A lone tryptophan marks the helical binding site on conjugal transfer protein TrbJ from Campylobacterales, where hydrophobic side chains lie among charged ones. The binder is a 71-residue, three-helix miniprotein. All structures and outcomes here come from computational prediction, and none has been measured in the laboratory.

Target sequence: MRRPLNQNQRRDIKITVRVNQNEQENLVLNSNKHGLKIPGYLRSLGLNYSIKSIVDEKAAANLLKVNADMGRLGGLFKMWLEDNRADKHDFSNTRTYKDIDNLVNDIERLKLILKNEALKIMQKQA

Starting design: MREERRERFLRELKEELPELIESMEEALRAGRFSPRVAELAREWLDFFRRLGRAPDPEEVFREFERFRRRR

A model of the two together, with the target as the first chain:
């Protein structure tokens, strides 16, 4: 849910704002830049809420997608390590397995860093 | 059996990397990483690109070693 966690109040009160043509055009541009309709845009501004932008939403989604893709890659490396670690006949691969093990750990650290960046973006918008 | 596991690994790696690379490129282009995280993400992006061009599992492992030494 993108809206703040607020009370279960319905929005059934109407407030009318008169604008001239320049103001309307600018409100359309600014609200579209944030992915909002004008009433929601004005309400968010008036209530001092952080306004989500289309750019911020896409940035957070991209970071979460990168985090998920890195998780799948790390899982692939883990499965490969487990399959090959069970085969202890290949002495020449011991260092390679250790390097991959360390890489999996580094992937997990990067995933955490990226997840935290995405959460910061979403918290600023909530 | 070992060769089958290595062949499957390379195939699955090549299937996963393009999507990851694209996602990282989009995230960097959006410019929402902090400067420190953006630098780290670029280092990882370069690494994934080299993995994507690796012709066999042996070269994948050499790229792992090269990347680990820098870190």
């Amino acid at each position: 849910m993108r809206r703040p966690l607020n009370q279960n109040q319905r929005r059934d009160i109407k407030i009318t704002v008169r604008v001239n043509q320049n103001e309307q055009e600018n409100l359309v541009l600014n609200s579209n830049k944030h992915g909002l309709k004008i009433p929601g845009y004005l309400r968010s501004l008036g209530l001092n809420y952080s306004i989500k932008s289309i750019v911020d939403e896409k940035a957070a989604a991209n970071l979460l997608k990168v985090n998920a893709d890195m998780g799948r890659l790390g899982g692939l490396f883990k499965m490969w390590l487990e399959d090959n670690r069970a085969d202890k006949h290949d002495f020449s691969n011991t260092r390679t397995y250790k390097d991959i093990d360390n890489l999996v750990n580094d992937i997990e650290r990067l995933k955490l860093i990226l997840k935290n960046e995405a959460l910061k973006i979403m918290q600023k918008q909530a | 059996m070992r060769e089958e596991r290595r062949e499957r690994f390379l195939r699955e790696l090549k299937e996963e990397l393009p999507e990851l690379i694209e996602s990282m490129e989009e995230a960097l282009r959006a410019g929402r990483f902090s400067p420190r995280v953006a630098e780290l993400a670029r280092e990882w992006l370069d690494f994934f690109r080299r993995l994507g061009r690796a012709p066999d599992p042996e070269e994948v492992f050499r790229e792992f070693e090269r990347f680990r030494r820098r870190r």

The starting design is the running best until a variant surpasses it. All mutations are in the binder.

## Design 1

R6->N is predicted to strengthen binding. In the first helix, arginine only grazes target W80, whereas asparagine hydrogen-bonds to it. The shorter polar side chain probably fits this spot better, even though binder S23 loses a hydrogen bond to target K65. The mutation is carried forward.

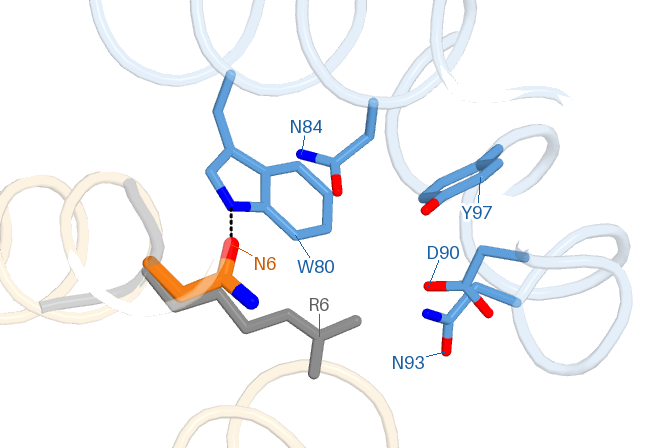
R6->N beside target W80 and N84, with the old side chain gray, the new one orange and target residues blue. Each close-up shows one of several predicted models, with close polar atoms joined by dashes; the text goes by what most predictions agree on, which may be fewer bonds.

## Design 2

N6->L/W44->N is expected to be a much weaker binder, with no reliable docking position. Leucine cannot reproduce N6's hydrogen bond to target W80. Asparagine is too small and polar to replace W44, which extends from the second helix across target L103, D106, I107 and L110. Either loss could contribute.

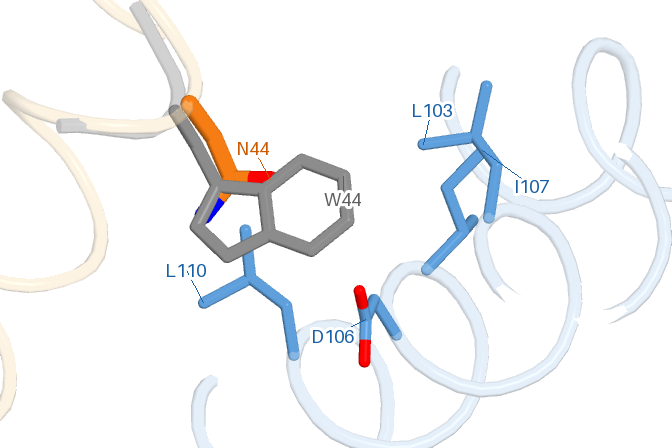
W44->N with target L103, D106, I107 and L110.

## Design 3

L13->R is predicted to weaken binding sharply and leaves the binder's placement uncertain. L13, in the first helix, rests against target L73 and F77. This hydrophobic patch probably cannot accommodate a long, charged side chain.

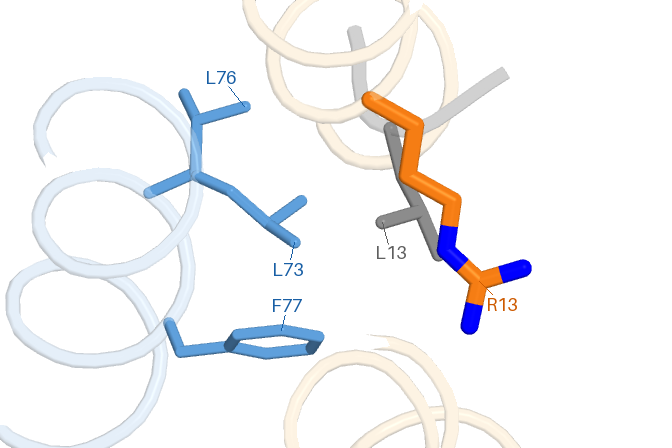
L13->R, overlaid on the earlier design's pose, with target L73, L76 and F77.

## Design 4

With W44->R/R71->Y, the design is expected to be a weaker binder, and no dependable complex emerges. Arginine replaces the ring covering target L103, I107 and L110 with a flexible, charged chain. At the binder's C-terminus, tyrosine cannot retain R71's salt bridge to target D106. The two effects cannot be separated.

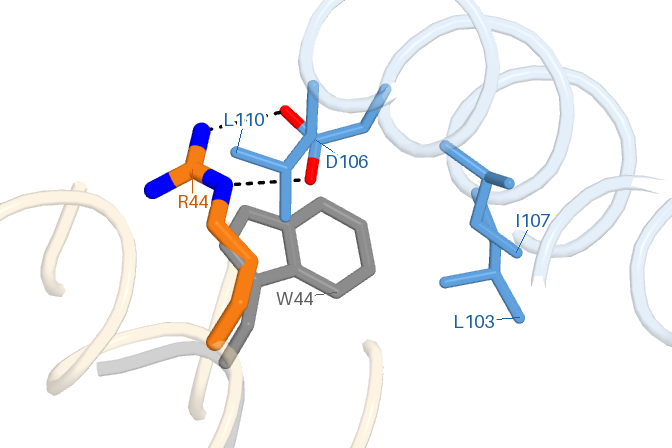
W44->R with target L103, D106, I107 and L110.

## Design 5

A30->D/F48->K is predicted to weaken binding greatly, and the model cannot place the binder with confidence. A30, late in the first helix, has no consistent target contact. F48, in the second, lies against target M70 and L73. A charge on that nonpolar surface is a plausible cause, although the aspartate may also contribute.

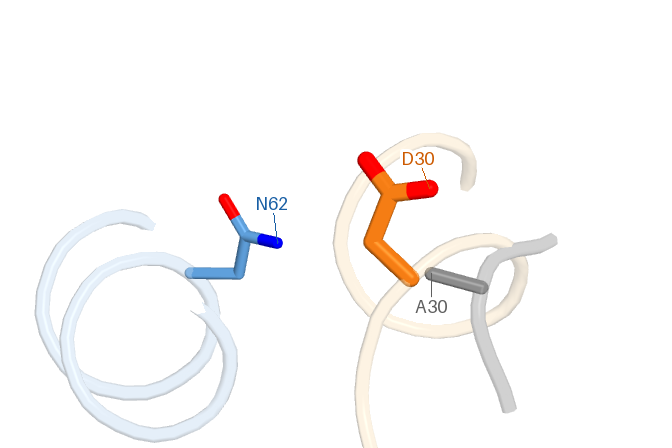
A30->D near target N62.

## Design 6

A27->H/V37->R is expected to be a far weaker binder, without a well-defined bound position. A27, in the first helix, brushes target N62 and L63, while V37, in the second, contacts target I113 and E117. Both replacements are larger and may crowd the interface, outweighing any attraction between arginine and E117.

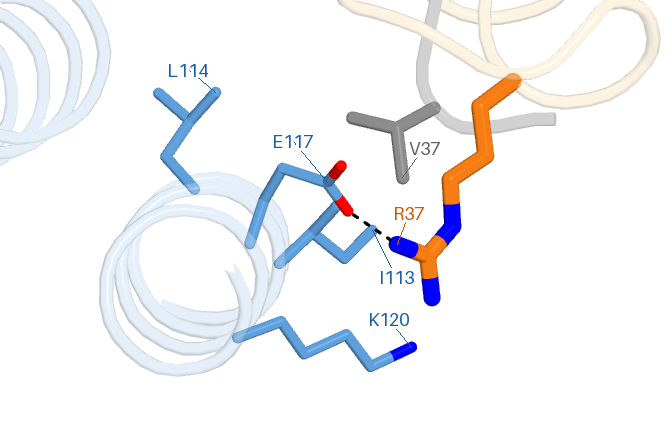
V37->R with target I113, L114, E117 and K120.

## Design 7

R32->K/F64->Y is predicted to strengthen binding substantially. In the loop after the first helix, lysine keeps arginine's contact with target A59. In the third helix, F64 lies against target F77, I100 and L103. Y64 instead meets target D99, N102 and L103, hydrogen-bonding to D106 and the L103 backbone, while binder V60 gains contact with F77.

The added hydroxyl appears to suit this border between nonpolar and polar surface, though neither mutation is tested alone. Both enter the running best.

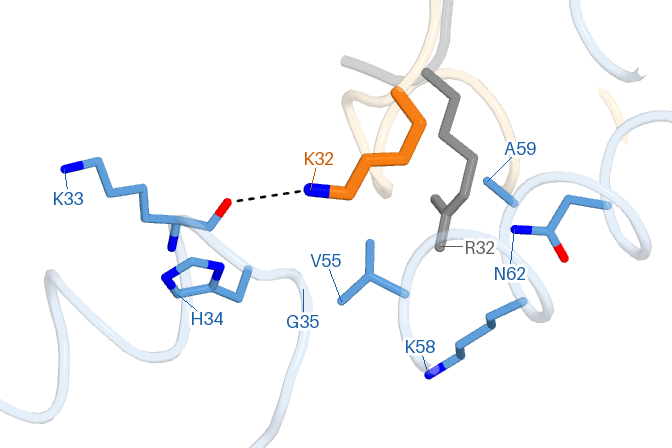
R32->K with target residues including V55, K58, A59 and N62.

## Design 8

E16->Y is predicted to weaken binding. In the first helix, E16 touches target L76 and forms a salt bridge with target R72. Tyrosine only leans against R72, and binder E19 also loses its bridge to that arginine. New contacts from binder L13 to target L76 and binder E26 to target N62 apparently do not compensate. The rigid ring may fit poorly here.

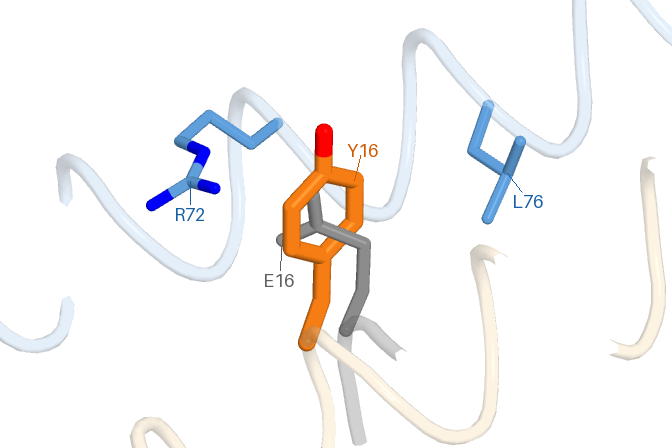
E16->Y with target R72 and L76.

## Design 9

L13->P is expected to be a much weaker binder, and its docking is unresolved. Proline lacks leucine's reach toward target L73 and F77 and may distort the first helix. Like arginine, it probably fails to provide the nonpolar fit this patch favors.

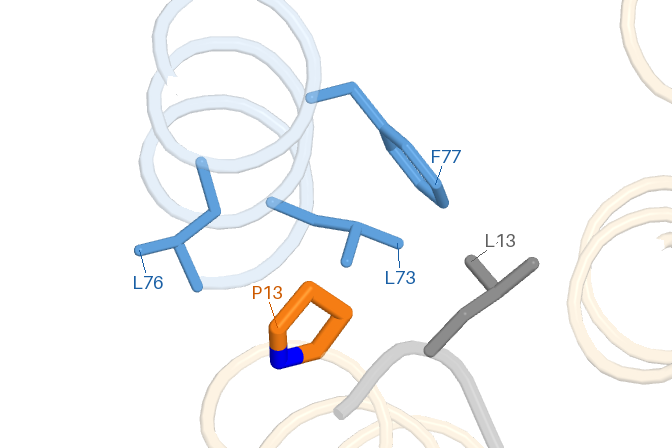
L13->P with target L73, L76 and F77.

## Design 10

R5->N/L13->A/L51->Q is predicted to weaken binding severely, with no trustworthy placement. R5 contacts target D83 and pairs with target D87, a salt bridge that asparagine cannot make. Alanine shortens the side chain facing target L73 and F77, and glutamine adds polarity where L51, in the second helix, skims F77. The result agrees with the other L13 variants but does not isolate that position.

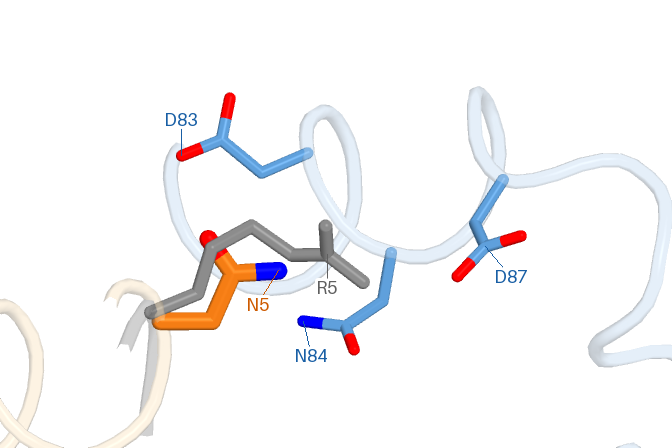
R5->N, overlaid on the earlier design's pose, with target D83, N84 and D87.

## Design 11

A27->L/R68->L is expected to be a weaker binder. L27 settles against target L63 and V66, where alanine makes only glancing contact with N62 and V66. In the third helix, L68 gives up the salt bridge to target D99 and scarcely reaches D106.

Binder P57 gains contact with target W80, but binder L13 and S23 lose target F77 and V66, respectively. Either the missing charge or a shift caused by the bulkier L27 could be responsible.

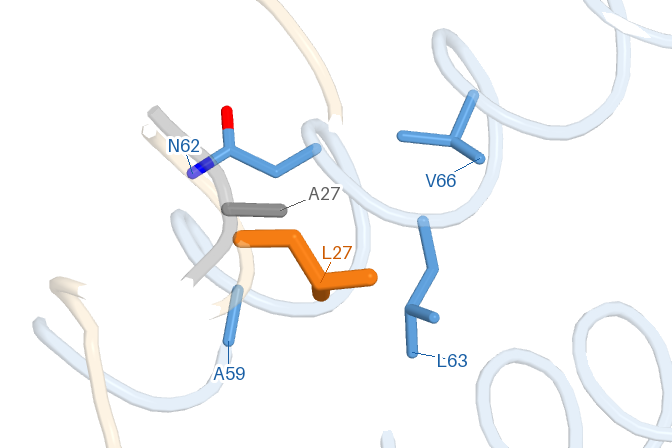
A27->L with target A59, N62, L63 and V66.

## Design 12

F61->V/E65->R is predicted to strengthen binding. Both positions lie in the third helix. F61 touches target W80, T96 and I100, whereas the smaller valine meets D99 and I100, and binder P57 now reaches W80. R65 exchanges a salt bridge with target R95 for one with target D99, despite sitting near R95's positive charge.

A closer fit, the new charge pairing or both may explain the gain. The pair is carried forward.

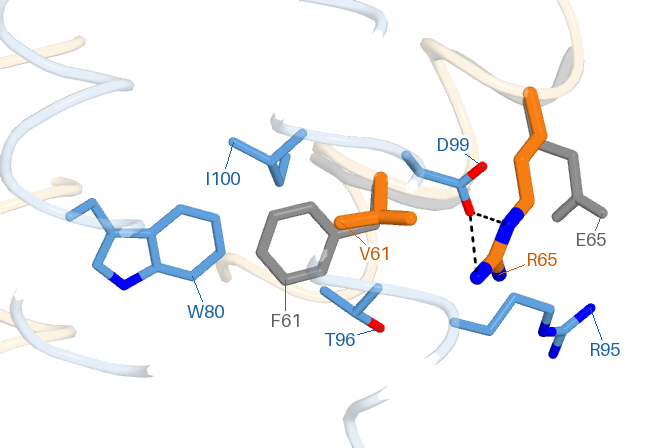
F61->V/E65->R with target W80, R95, T96, D99 and I100.

## Design 13

A27->Q/R65->D is expected to be a far weaker binder. Glutamine keeps alanine's contact with target N62 and adds L63. D65 pairs with target R95 but places a negative charge beside target D99, which loses its salt bridges to binder positions 65 and 68.

Binder Y64 gains a hydrogen bond to the target N102 backbone, while binder R69 approaches the like-charged target R95 and binder S23 leaves target K65. D99 may be the more valuable charge partner, but the larger residue at 27 could share the blame.

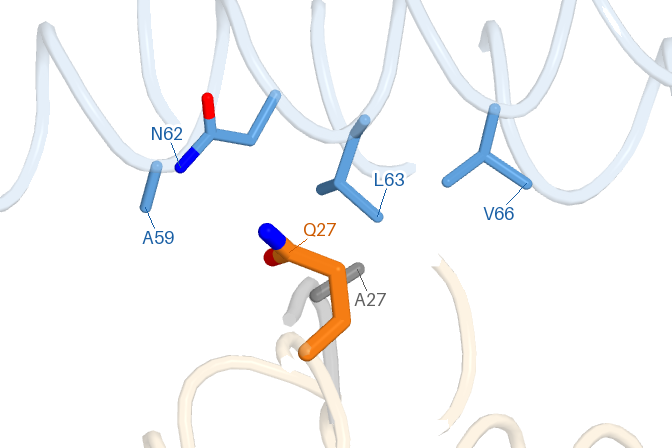
A27->Q with target A59, N62, L63 and V66.

## Design 14

E16->M is predicted to leave binding essentially unchanged. Methionine trades the salt bridge with target R72 for close contact with R72, L73 and L76. Binder L17 loses target L73, and binder K32 gains target I121. The salt bridge thus seems replaceable by a flexible chain that reaches the leucines, which tyrosine does not. The running best retains E16.

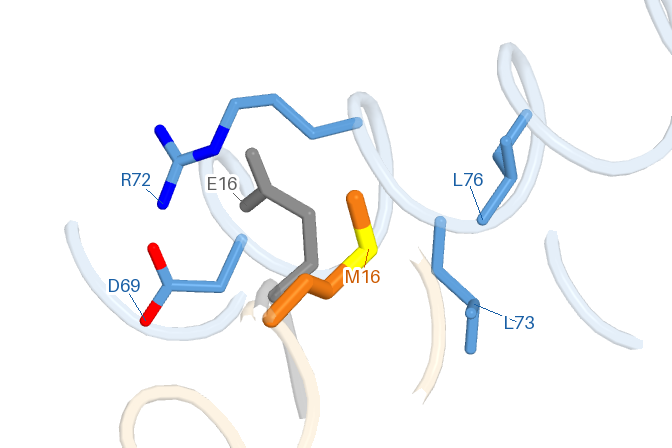
E16->M with target D69, R72, L73 and L76.

## Design 15

E19->D is expected to bind about as well as the running best. In the first helix, E19 pairs with target K65 but lies near the like-charged target D69. The shorter aspartate loses the bridge and only grazes D69, while binder K32 again reaches target I121. Lost attraction and reduced repulsion may cancel. E19 stays.

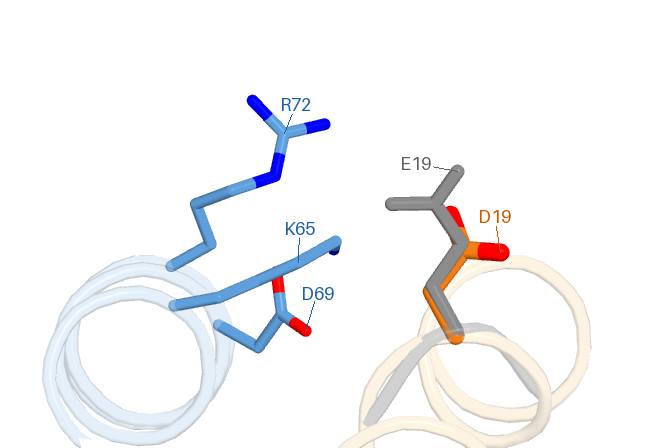
E19->D with target K65, D69 and R72.

## Design 16

S23->R/F33->L/P57->V is predicted to strengthen binding. In the first helix, S23 touches target K65 and V66 and hydrogen-bonds to D69. Arginine forms a salt bridge with D69, keeps the K65 contact and adds a backbone-mediated hydrogen bond with target N62, although the positive K65 and R72 are close by.

L33 in the loop preserves contact with target L63, as V57 in the third helix does with target W80. Binder K32 gains target I121, and binder E19 loses its bridge to target K65. R23 changes the contacts most visibly, but credit belongs to the set, and all three are kept.

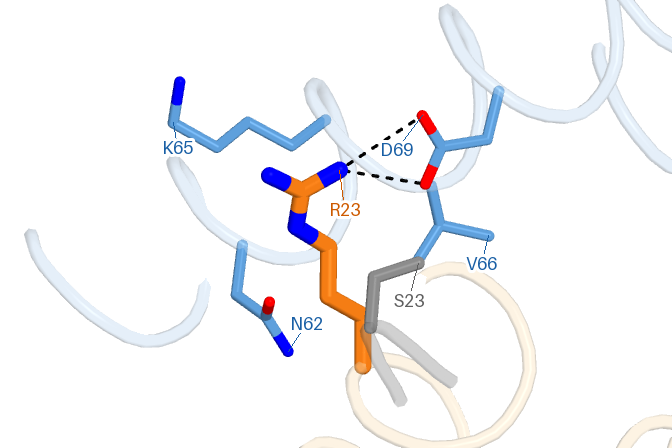
S23->R with target N62, K65, V66 and D69.

## Final design

Design 16 is the best overall. It combines R6->N/S23->R/R32->K/F33->L/P57->V/F61->V/F64->Y/E65->R, has a confidently modelled interface and is expected to be a much stronger binder than the starting design.

Final sequence: MREERNERFLRELKEELPELIERMEEALRAGKLSPRVAELAREWLDFFRRLGRAPDVEEVVREYRRFRRRR

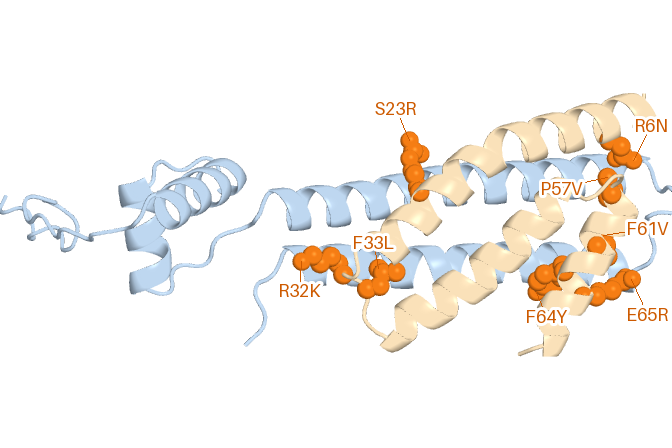
The final complex, with the target pale blue, the binder pale orange and side chains that differ from the start as orange spheres.

## What the predictions favor

The predictions favor continuous hydrophobic coverage of the target helices. Binder L13 against target F77 and neighboring L73 has the most direct support. Binder W44 over target L103, I107 and L110, F48 against target M70 and L73, and V37 against target I113 also appear important, although each is changed only alongside another position.

Around this core, the favored binder has a hydrogen-bonding asparagine at 6 and a valine at 57 beside target W80, a compact valine at 61, and a tyrosine at 64 reaching target D106. Positive side chains at binder 65 and 68 meet target D99, and one at 23 meets target D69. Apart from N6, the evidence for these comes from combined mutations. Binder position 16 accepts glutamate or methionine, and 19 accepts either acidic residue.

The predictions disfavor arginine or proline at binder 13 and tyrosine at 16. Less directly, they argue against polar or charged replacements in the hydrophobic core, side chains larger than alanine at binder 27, and a negative charge facing target D99.